Substitutions in an antibody Fv against a Synechococcus secreted protein

The target was a putative conserved secreted protein from an unclassified Synechococcus.

Target (residues unprefixed): MGSSPALARPWLYLSSFSHGGTGEACLRDARIALADFGFTRDVETSRFDSQEGGHVEALLSNAPVRAKIECDPKLGVTSLAVTGLNNDLTYDKYSDLFDAEW

Starting Fv (heavy H: and light L:, each numbered sequentially): VH: QVHLVQSGAEVKEPGSSVTVSCKASGGKNRNYLISWVRQAPGQGLEWMGGIILESGTATSAQRFQGRVTFTADESTTTVYMDLSSLRSDDTAVYYCARSRIFYMIGDDDGIKLFFESWGQGTLVTVSS VL: EIVMTQSPATLSLSSGERATLSCRASRSIGTNVAWYQQKPGQAPRLLIYDASSRRTGFSARFAGSGSGTEFTLTISSLQSEDSAIYYCQQFDSSGRFTFGQGTKVEIK

Predicted starting complex, target first:
Amino acid sequence: MGSSPALARPWLYLSSFSHGGTGEACLRDARIALADFGFTRDVETSRFDSQEGGHVEALLSNAPVRAKIECDPKLGVTSLAVTGLNNDLTYDKYSDLFDAEW
Amino acid sequence: QVHLVQSGAEVKEPGSSVTVSCKASGGKNRNYLISWVRQAPGQGLEWMGGIILESGTATSAQRFQGRVTFTADESTTTVYMDLSSLRSDDTAVYYCARSRIFYMIGDDDGIKLFFESWGQGTLVTVSS
Amino acid sequence: EIVMTQSPATLSLSSGERATLSCRASRSIGTNVAWYQQKPGQAPRLLIYDASSRRTGFSARFAGSGSGTEFTLTISSLQSEDSAIYYCQQFDSSGRFTFGQGTKVEIK
């Protein structure tokens, strides 16, 4: 945070969890979950050089909220991050994705 | 969205033990804490301890150490609280409550734990 | 162990009045405070998290504030459905929790 006056602080919610299965299943399920909860803008999928897992990210269709999911099947870990400028909405979307089936 | 469903009411004799279960529904993310909070008739809320579903790591409040055990069955997303050597002042409603484990950046950055979901409560009555 | 002390024990006010509930921590805890509403016969509900963030589903009449050792829950215009016991709760860096003893809010 610089010396700029009265700038709103962005909110970030981040967690990681043990997650089995293949990287492709995780990426597919992540894209579906993102879409189900309205993250349908600027959808991008990228894969690790190994082709074993990668990232999916997207913006909420009509608000400044971004989600990114990393699937790392080699470590057996999936990570979820949601960022935004409105805490209530950011927390609600984070909670939706945390509890979703993916 | 998330439901916590607890086992039914129990009537127990002093000196015995009770096990209360709490089943959590939803999702594949198991990195959350299930805590147990009790409330004696007409009294406030008292945290007893809890267990992280994913790791099985358990913590007990100091006053219950030696009497309470928390276990988890990750495959059914069910946690169990076993309270032993019951006495009449253990008569209470026992709640399970869930905290997602997450890192937050905002006003005070760090790991944050809040009881965002609660079970319906289980009355345990210990005869005098 | 961190002790959370709430005041007053009971707050009796008329509908439409402003309620102010206080919670003090025995040592500095940053914003690691939540407030819960509990109505008779029901489980508590998360009302405020991280000292000042209101849970979706609660009216904007509810506001939380404070940091460090002193925290406040304010209800700007009491409604009959706000009659409940309100608990503050802290968590610490070791993952332990304590509750205040509660403030009962009554509508005259």

All structures and binding effects here were computed rather than measured, and may be mistaken.

Trial 1. H:I101K + L:Y49F replaced an isoleucine that grazed Ser15, Tyr94 and Phe98, and a framework tyrosine resting on Tyr91. Predicted affinity increased, and both substitutions were kept. H:Lys101 remained peripheral, while L:Phe49 lay against Asn87 and Tyr91, and L:Arg55 gained a salt bridge to Asp92. Removing the hydroxyl may have let this target helix settle closer, though neither substitution was tested alone.

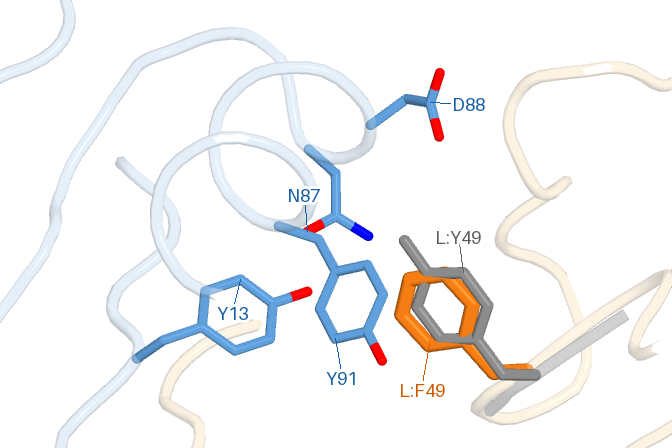
L:Y49F beside Asn87, Asp88 and Tyr91, with the old side chain gray, the new one orange and target residues blue. Each close-up shows one of several predicted models, with close polar atoms joined by dashes; the text counts only contacts that most of the models share.

Trial 2. H:F102H + H:D107S + H:F114I + H:E116D altered CDR-H3, where H:Phe102 contacted Tyr13, Tyr91 and Tyr94, H:Asp107 brushed Trp11, H:Phe114 leaned on Tyr91 and H:Glu116 just reached it. The variant came out ahead in the prediction and became the best design so far. H:His102 retained Tyr13 and Tyr94, H:Ile114 retained Tyr91, and H:Ser107 grazed Arg9. H:Asp116 hydrogen-bonded to Tyr91, so the shorter acid was possibly one contributor.

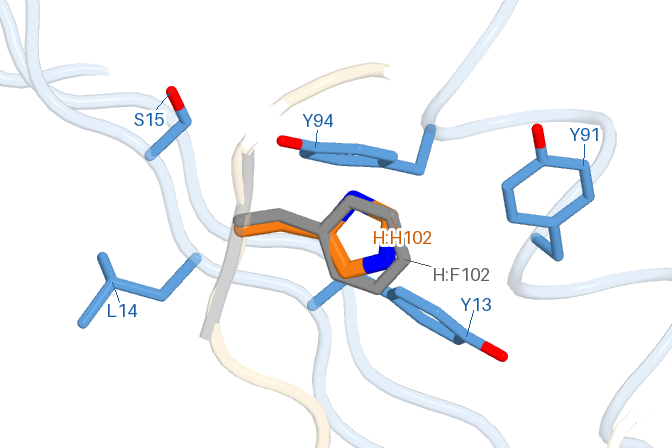
H:F102H with Tyr13, Tyr91 and Tyr94.

Trial 3. H:Y32N + H:Y103R + H:G106D + L:T56L changed a CDR-H1 ring lying on Phe98 and residues hydrogen-bonded to Leu14, Arg9 and Asp88, respectively. The predicted effect was strongly negative, and the set was dropped. H:Arg103 kept its backbone bond and H:Asp106 paired with Arg9, but H:Asn32 scarcely reached Phe98 and L:Leu56 lacked the hydroxyl that had bonded to Asp88. Those losses probably outweighed the new salt bridge.

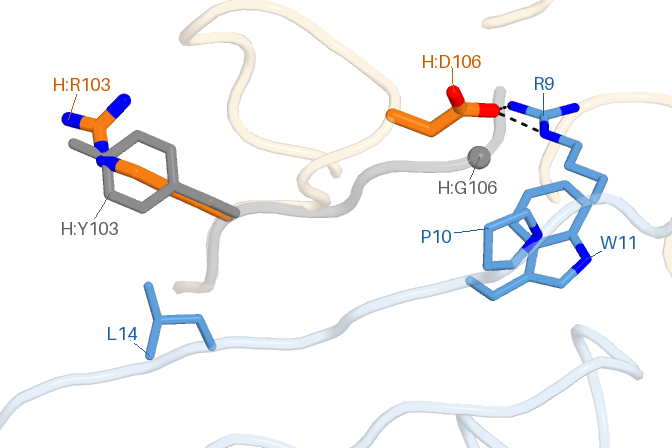
H:Y103R + H:G106D with Arg9, Trp11 and Leu14.

Trial 4. H:Y103M + H:S107E + H:I114D + L:F49W replaced the backbone partner of Leu14, a serine near Arg9, and two hydrophobic neighbours of Tyr91. Predicted affinity decreased, so none was retained. The Leu14 bond disappeared, H:Asp114 traded packing for a hydrogen bond to Tyr91, and L:Trp49 lost the phenylalanine's contacts with Asn87 and Asp88. Either looser strand pairing or poorer helix packing could have been responsible.

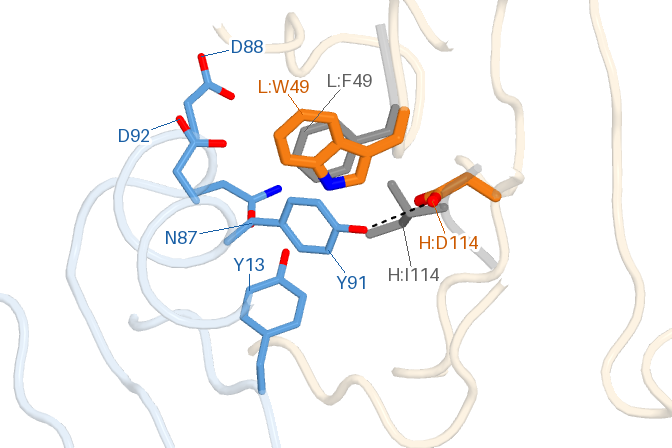
L:F49W + H:I114D with Asn87, Asp88 and Tyr91.

Trial 5. H:Y32P exchanged only the tyrosine on Phe98. It fell far behind in the prediction and was discarded. Proline made no stable target contact, and the surrounding loop rearranged, breaking the backbone bond from H:Gly27 to Asp99. Both the missing ring and proline's constrained backbone plausibly mattered.

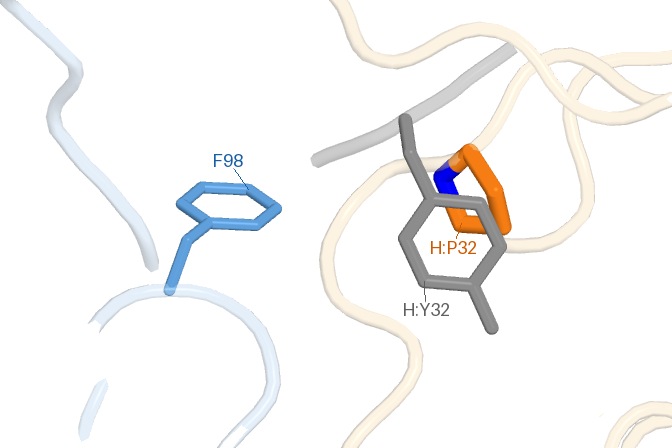
H:Y32P with Phe98.

Trial 6. H:G26N + H:S107I + L:F49L + L:T56D involved a glycine skirting Asp99 and Glu101, the serine near Arg9, the ring against the helix and the threonine bonded to Asp88. The predicted effect was negative, and the set was rejected. H:Ile107 had no lasting contact, L:Leu49 held only Tyr91, and H:Gly27 lost its Asp99 bond. L:Asp56 sat near Asp92, where repulsion may have added to the cost.

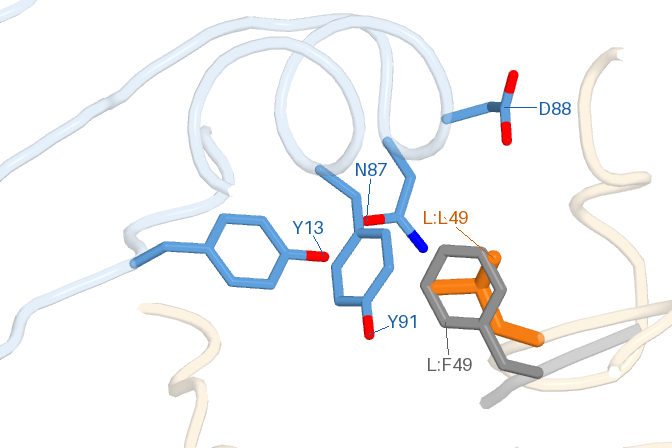
L:F49L with Asn87, Asp88 and Tyr91.

Trial 7. H:N29L replaced the CDR-H1 asparagine nestled against Phe17 and Phe98. Predicted affinity decreased sharply, and asparagine stayed. Although more hydrophobic, leucine engaged neither ring, and H:Lys28 took over the Asp99 backbone bond from H:Gly27. The small polar amide probably helped to shape this loop.

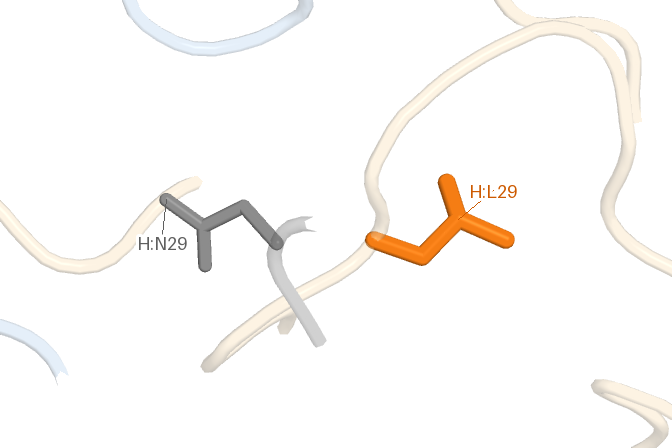
H:N29L, with the old binder laid onto the new pose.

Trial 8. L:F49N put an amide in place of the ring spanning Asn87, Asp88 and Tyr91. The variant came out far behind in the prediction and was set aside. Asparagine only skimmed Asn87 and Tyr91, while H:Ile114 lost its packing and H:Asp116 its hydrogen bond with Tyr91. The ring apparently supported a patch shared by both chains.

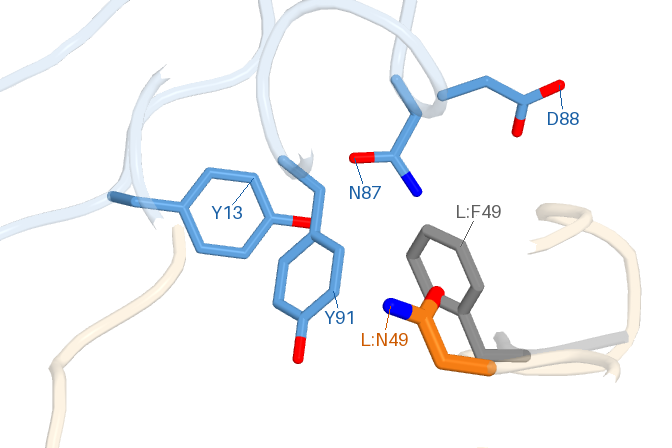
L:F49N with Asn87, Asp88 and Tyr91.

Trial 9. H:G106D, now alone, changed the CDR-H3 glycine whose backbone bonded to Arg9. Predicted affinity was essentially unchanged, and glycine remained. Aspartate merely brushed Arg9, without the salt bridge seen in trial 3. The position seemed tolerant, suggesting that the earlier decline involved the accompanying substitutions.

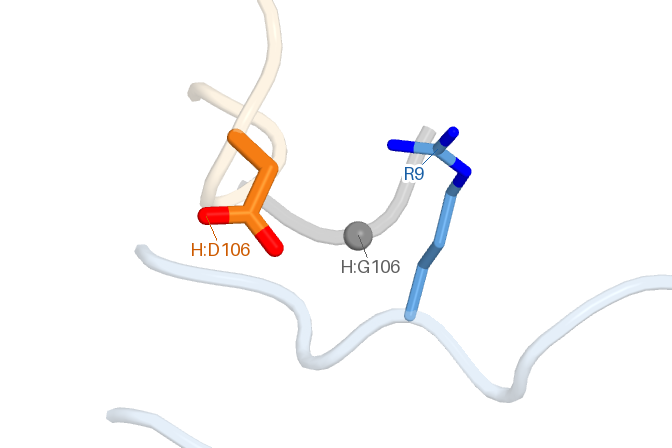
H:G106D with Arg9, the old binder laid onto the new pose.

Trial 10. H:M104V shortened a CDR-H3 side chain lying across Trp11 and Tyr13. The predicted effect was positive, making this the best design so far. Valine sat against Arg9 and Trp11, and the neighbouring H:Tyr103 now paired with the Leu12 backbone instead of Leu14. A β-branched residue may have suited this extended segment, even though H:Arg100 lost its salt bridge to Asp99.

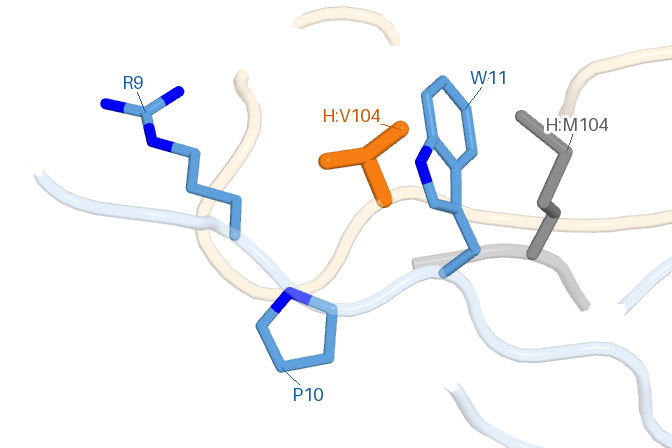
H:M104V with Arg9, Pro10 and Trp11, the old binder laid onto the new pose.

Trial 11. H:G27N + L:R54N replaced the glycine bonded to Asp99 and Glu101, and a CDR-L2 arginine grazing Asp88. The pair came out behind in the prediction and was dropped. H:Asn27 touched Asp99 and bonded to the Phe98 backbone instead, while L:Arg55 lost its salt bridge to Asp88. Disturbance of either loop could have explained the decline.

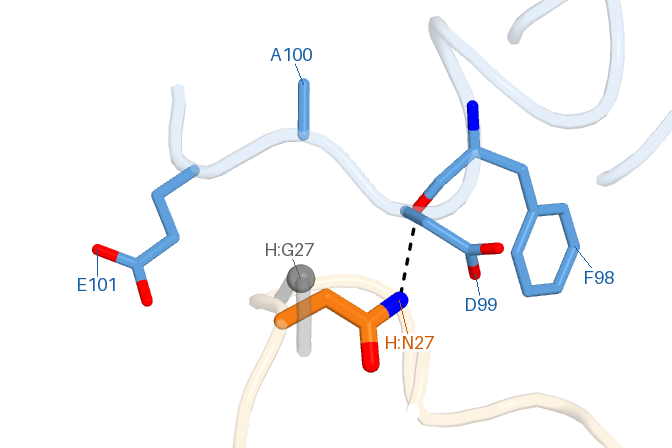
H:G27N with Phe98, Asp99 and Glu101.

Trial 12. H:R100H + L:F49Y changed a CDR-H3 arginine that bonded to Tyr91 and Ser95 and lay along Tyr94 and Phe98, and restored the hydroxyl on the ring beside Tyr91. Predicted affinity decreased, and neither was kept. Histidine preserved the packing but neither hydrogen bond, whereas L:Tyr49 held its contacts and added a bond to Asp88. Losing arginine's long polar reach was a plausible cause, though not an isolated one.

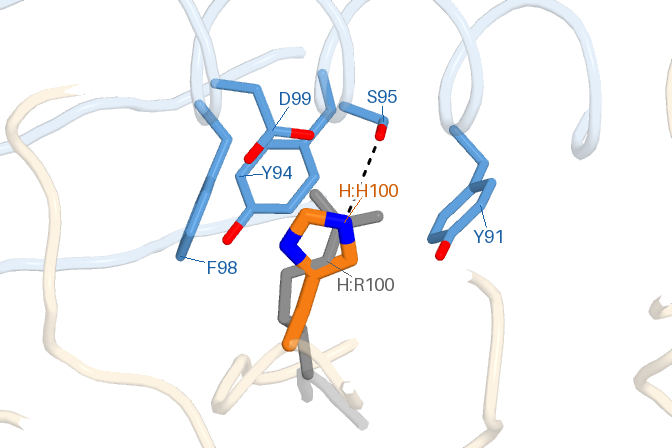
H:R100H with Tyr91, Tyr94, Ser95 and Phe98.

Trial 13. H:E54I + L:R55A replaced a CDR-H2 glutamate that touched Phe17 and bonded to the Ser18 backbone, and the arginine bridging Asp88 and Asp92 beside Tyr91. The predicted effect was negative, so both originals stayed. Neither new residue maintained contact with the target. Nonpolar side chains could not supply those polar bonds, which probably accounted for the loss.

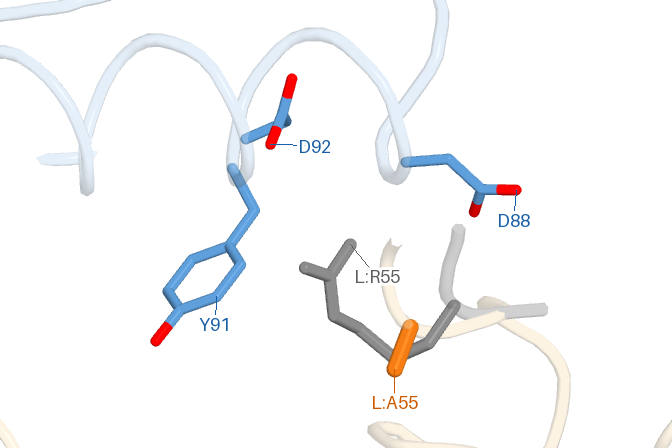
L:R55A with Asp88, Tyr91 and Asp92.

Trial 14. H:Y32G + H:K101R exchanged the ring on Phe98 and a lysine lightly touching Tyr13 and Leu14. Predicted affinity decreased greatly, and the pair was discarded. The pose shifted, H:Gly32 made no stable contact, and H:Gly27 lost its bonds to Asp99 and Glu101. H:Arg101 remained marginal, so the missing tyrosine was the likelier cause, consistent with trial 5.

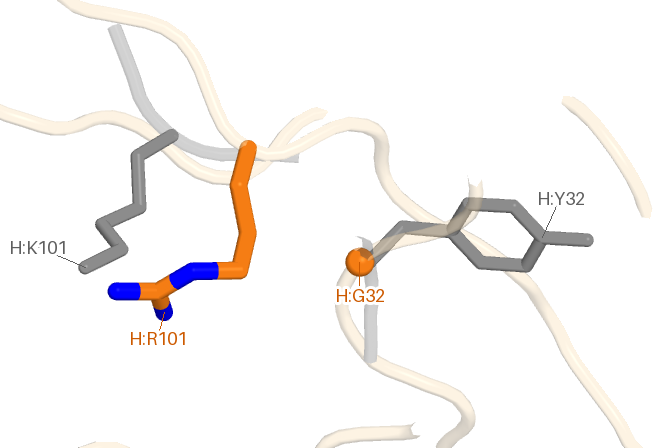
H:Y32G + H:K101R, with the old binder laid onto the new pose.

Trial 15. L:R54N alone changed the arginine at the fringe of Asp88. It came out behind in the prediction and was not adopted. Asparagine grazed Asp88 just as lightly, and H:Lys28 lost contact with Trp102. The local contacts did not explain this result, but it showed that trial 11 could not be blamed simply on H:G27N.

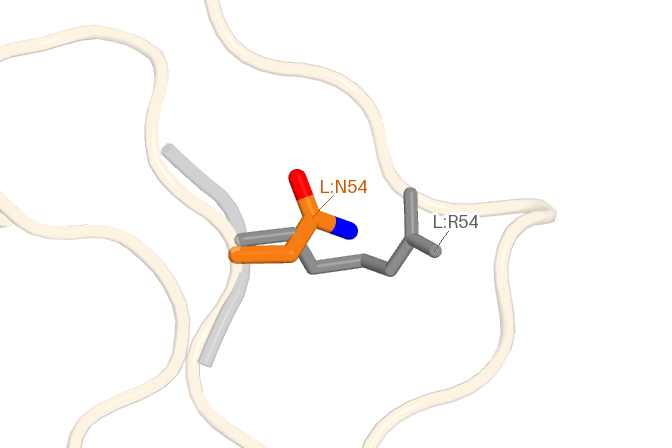
L:R54N in close-up.

Trial 16. H:N31V + H:D116L replaced the hydrogen-bonding partners of the Ser16 backbone and of Tyr91. The predicted effect was strongly negative, and both were rejected. No reliable pose emerged, so new contacts could not be assigned. Removing polar anchors from two loops at once may have been too costly.

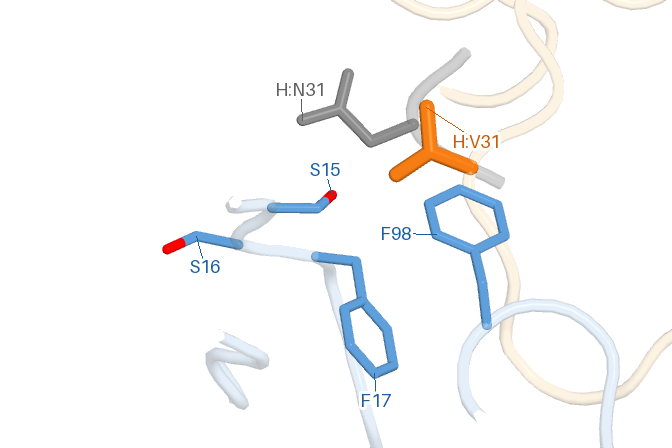
H:N31V with Ser15, Ser16, Phe17 and Phe98, the variant laid onto the earlier pose.

Trial 17. H:E54K + H:H102F + H:Y103F + H:I111P changed the glutamate at Phe17 and Ser18, the histidine against Trp11 and Tyr13, the backbone partner of Leu12, and an isoleucine without lasting target contact. The variant finished far behind in the prediction and was dropped. H:Lys54 bonded to the Ser18 and Trp102 backbones, H:Phe102 met Tyr13 and Tyr94, and H:Phe103 paired with Leu14. Shifted strand pairing, lost CDR-H1 bonds or proline's rigidity could each have contributed.

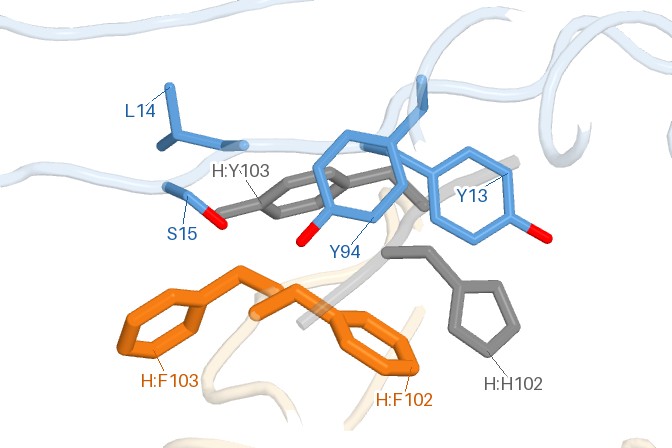
H:H102F + H:Y103F with Tyr13, Leu14 and Tyr94, the old binder laid onto the new pose.

The best design overall came from trial 10 and stood far ahead of the start in the prediction, with a confidently modelled interface. It carried H:I101K + H:F102H + H:M104V + H:D107S + H:F114I + H:E116D + L:Y49F.

Final Fv: VH: QVHLVQSGAEVKEPGSSVTVSCKASGGKNRNYLISWVRQAPGQGLEWMGGIILESGTATSAQRFQGRVTFTADESTTTVYMDLSSLRSDDTAVYYCARSRKHYVIGSDDGIKLIFDSWGQGTLVTVSS VL: EIVMTQSPATLSLSSGERATLSCRASRSIGTNVAWYQQKPGQAPRLLIFDASSRRTGFSARFAGSGSGTEFTLTISSLQSEDSAIYYCQQFDSSGRFTFGQGTKVEIK

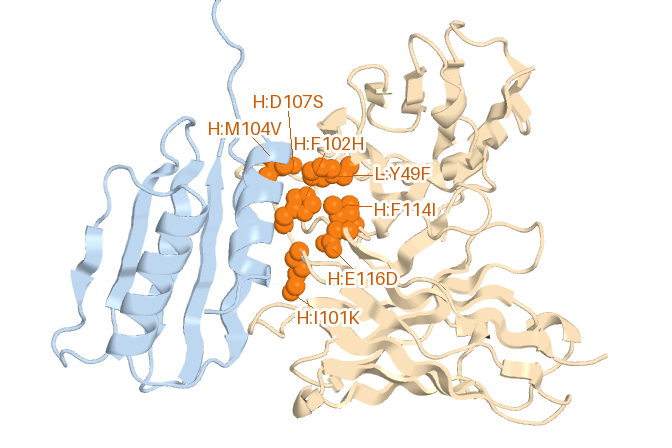
The final complex, with the target pale blue, the binder pale orange and the substituted side chains as orange spheres.

Around target Tyr91, the predictions favored phenylalanine at L:49, together with polar partners for the helix: L:Arg55 for Asp88 and Asp92, L:Thr56 for Asp88, H:Asp116 for Tyr91, and H:Arg100 for Tyr91 and Ser95. These polar preferences rested on combined substitutions. Near Phe17 and Phe98, the predictions favored the aromatic H:Tyr32 and the small amide of H:Asn29, with H:Gly27, H:Asn31 and H:Glu54 supplying hydrogen bonds. Along Arg9 to Tyr13, they favored backbone pairing by CDR-H3 and a compact valine at H:104.

The clearest things to avoid were losing the ring at H:32 or L:49 and placing leucine at H:29. The predictions also disfavored variants with nonpolar replacements for the polar anchors, and even asparagine in place of the peripheral L:Arg54.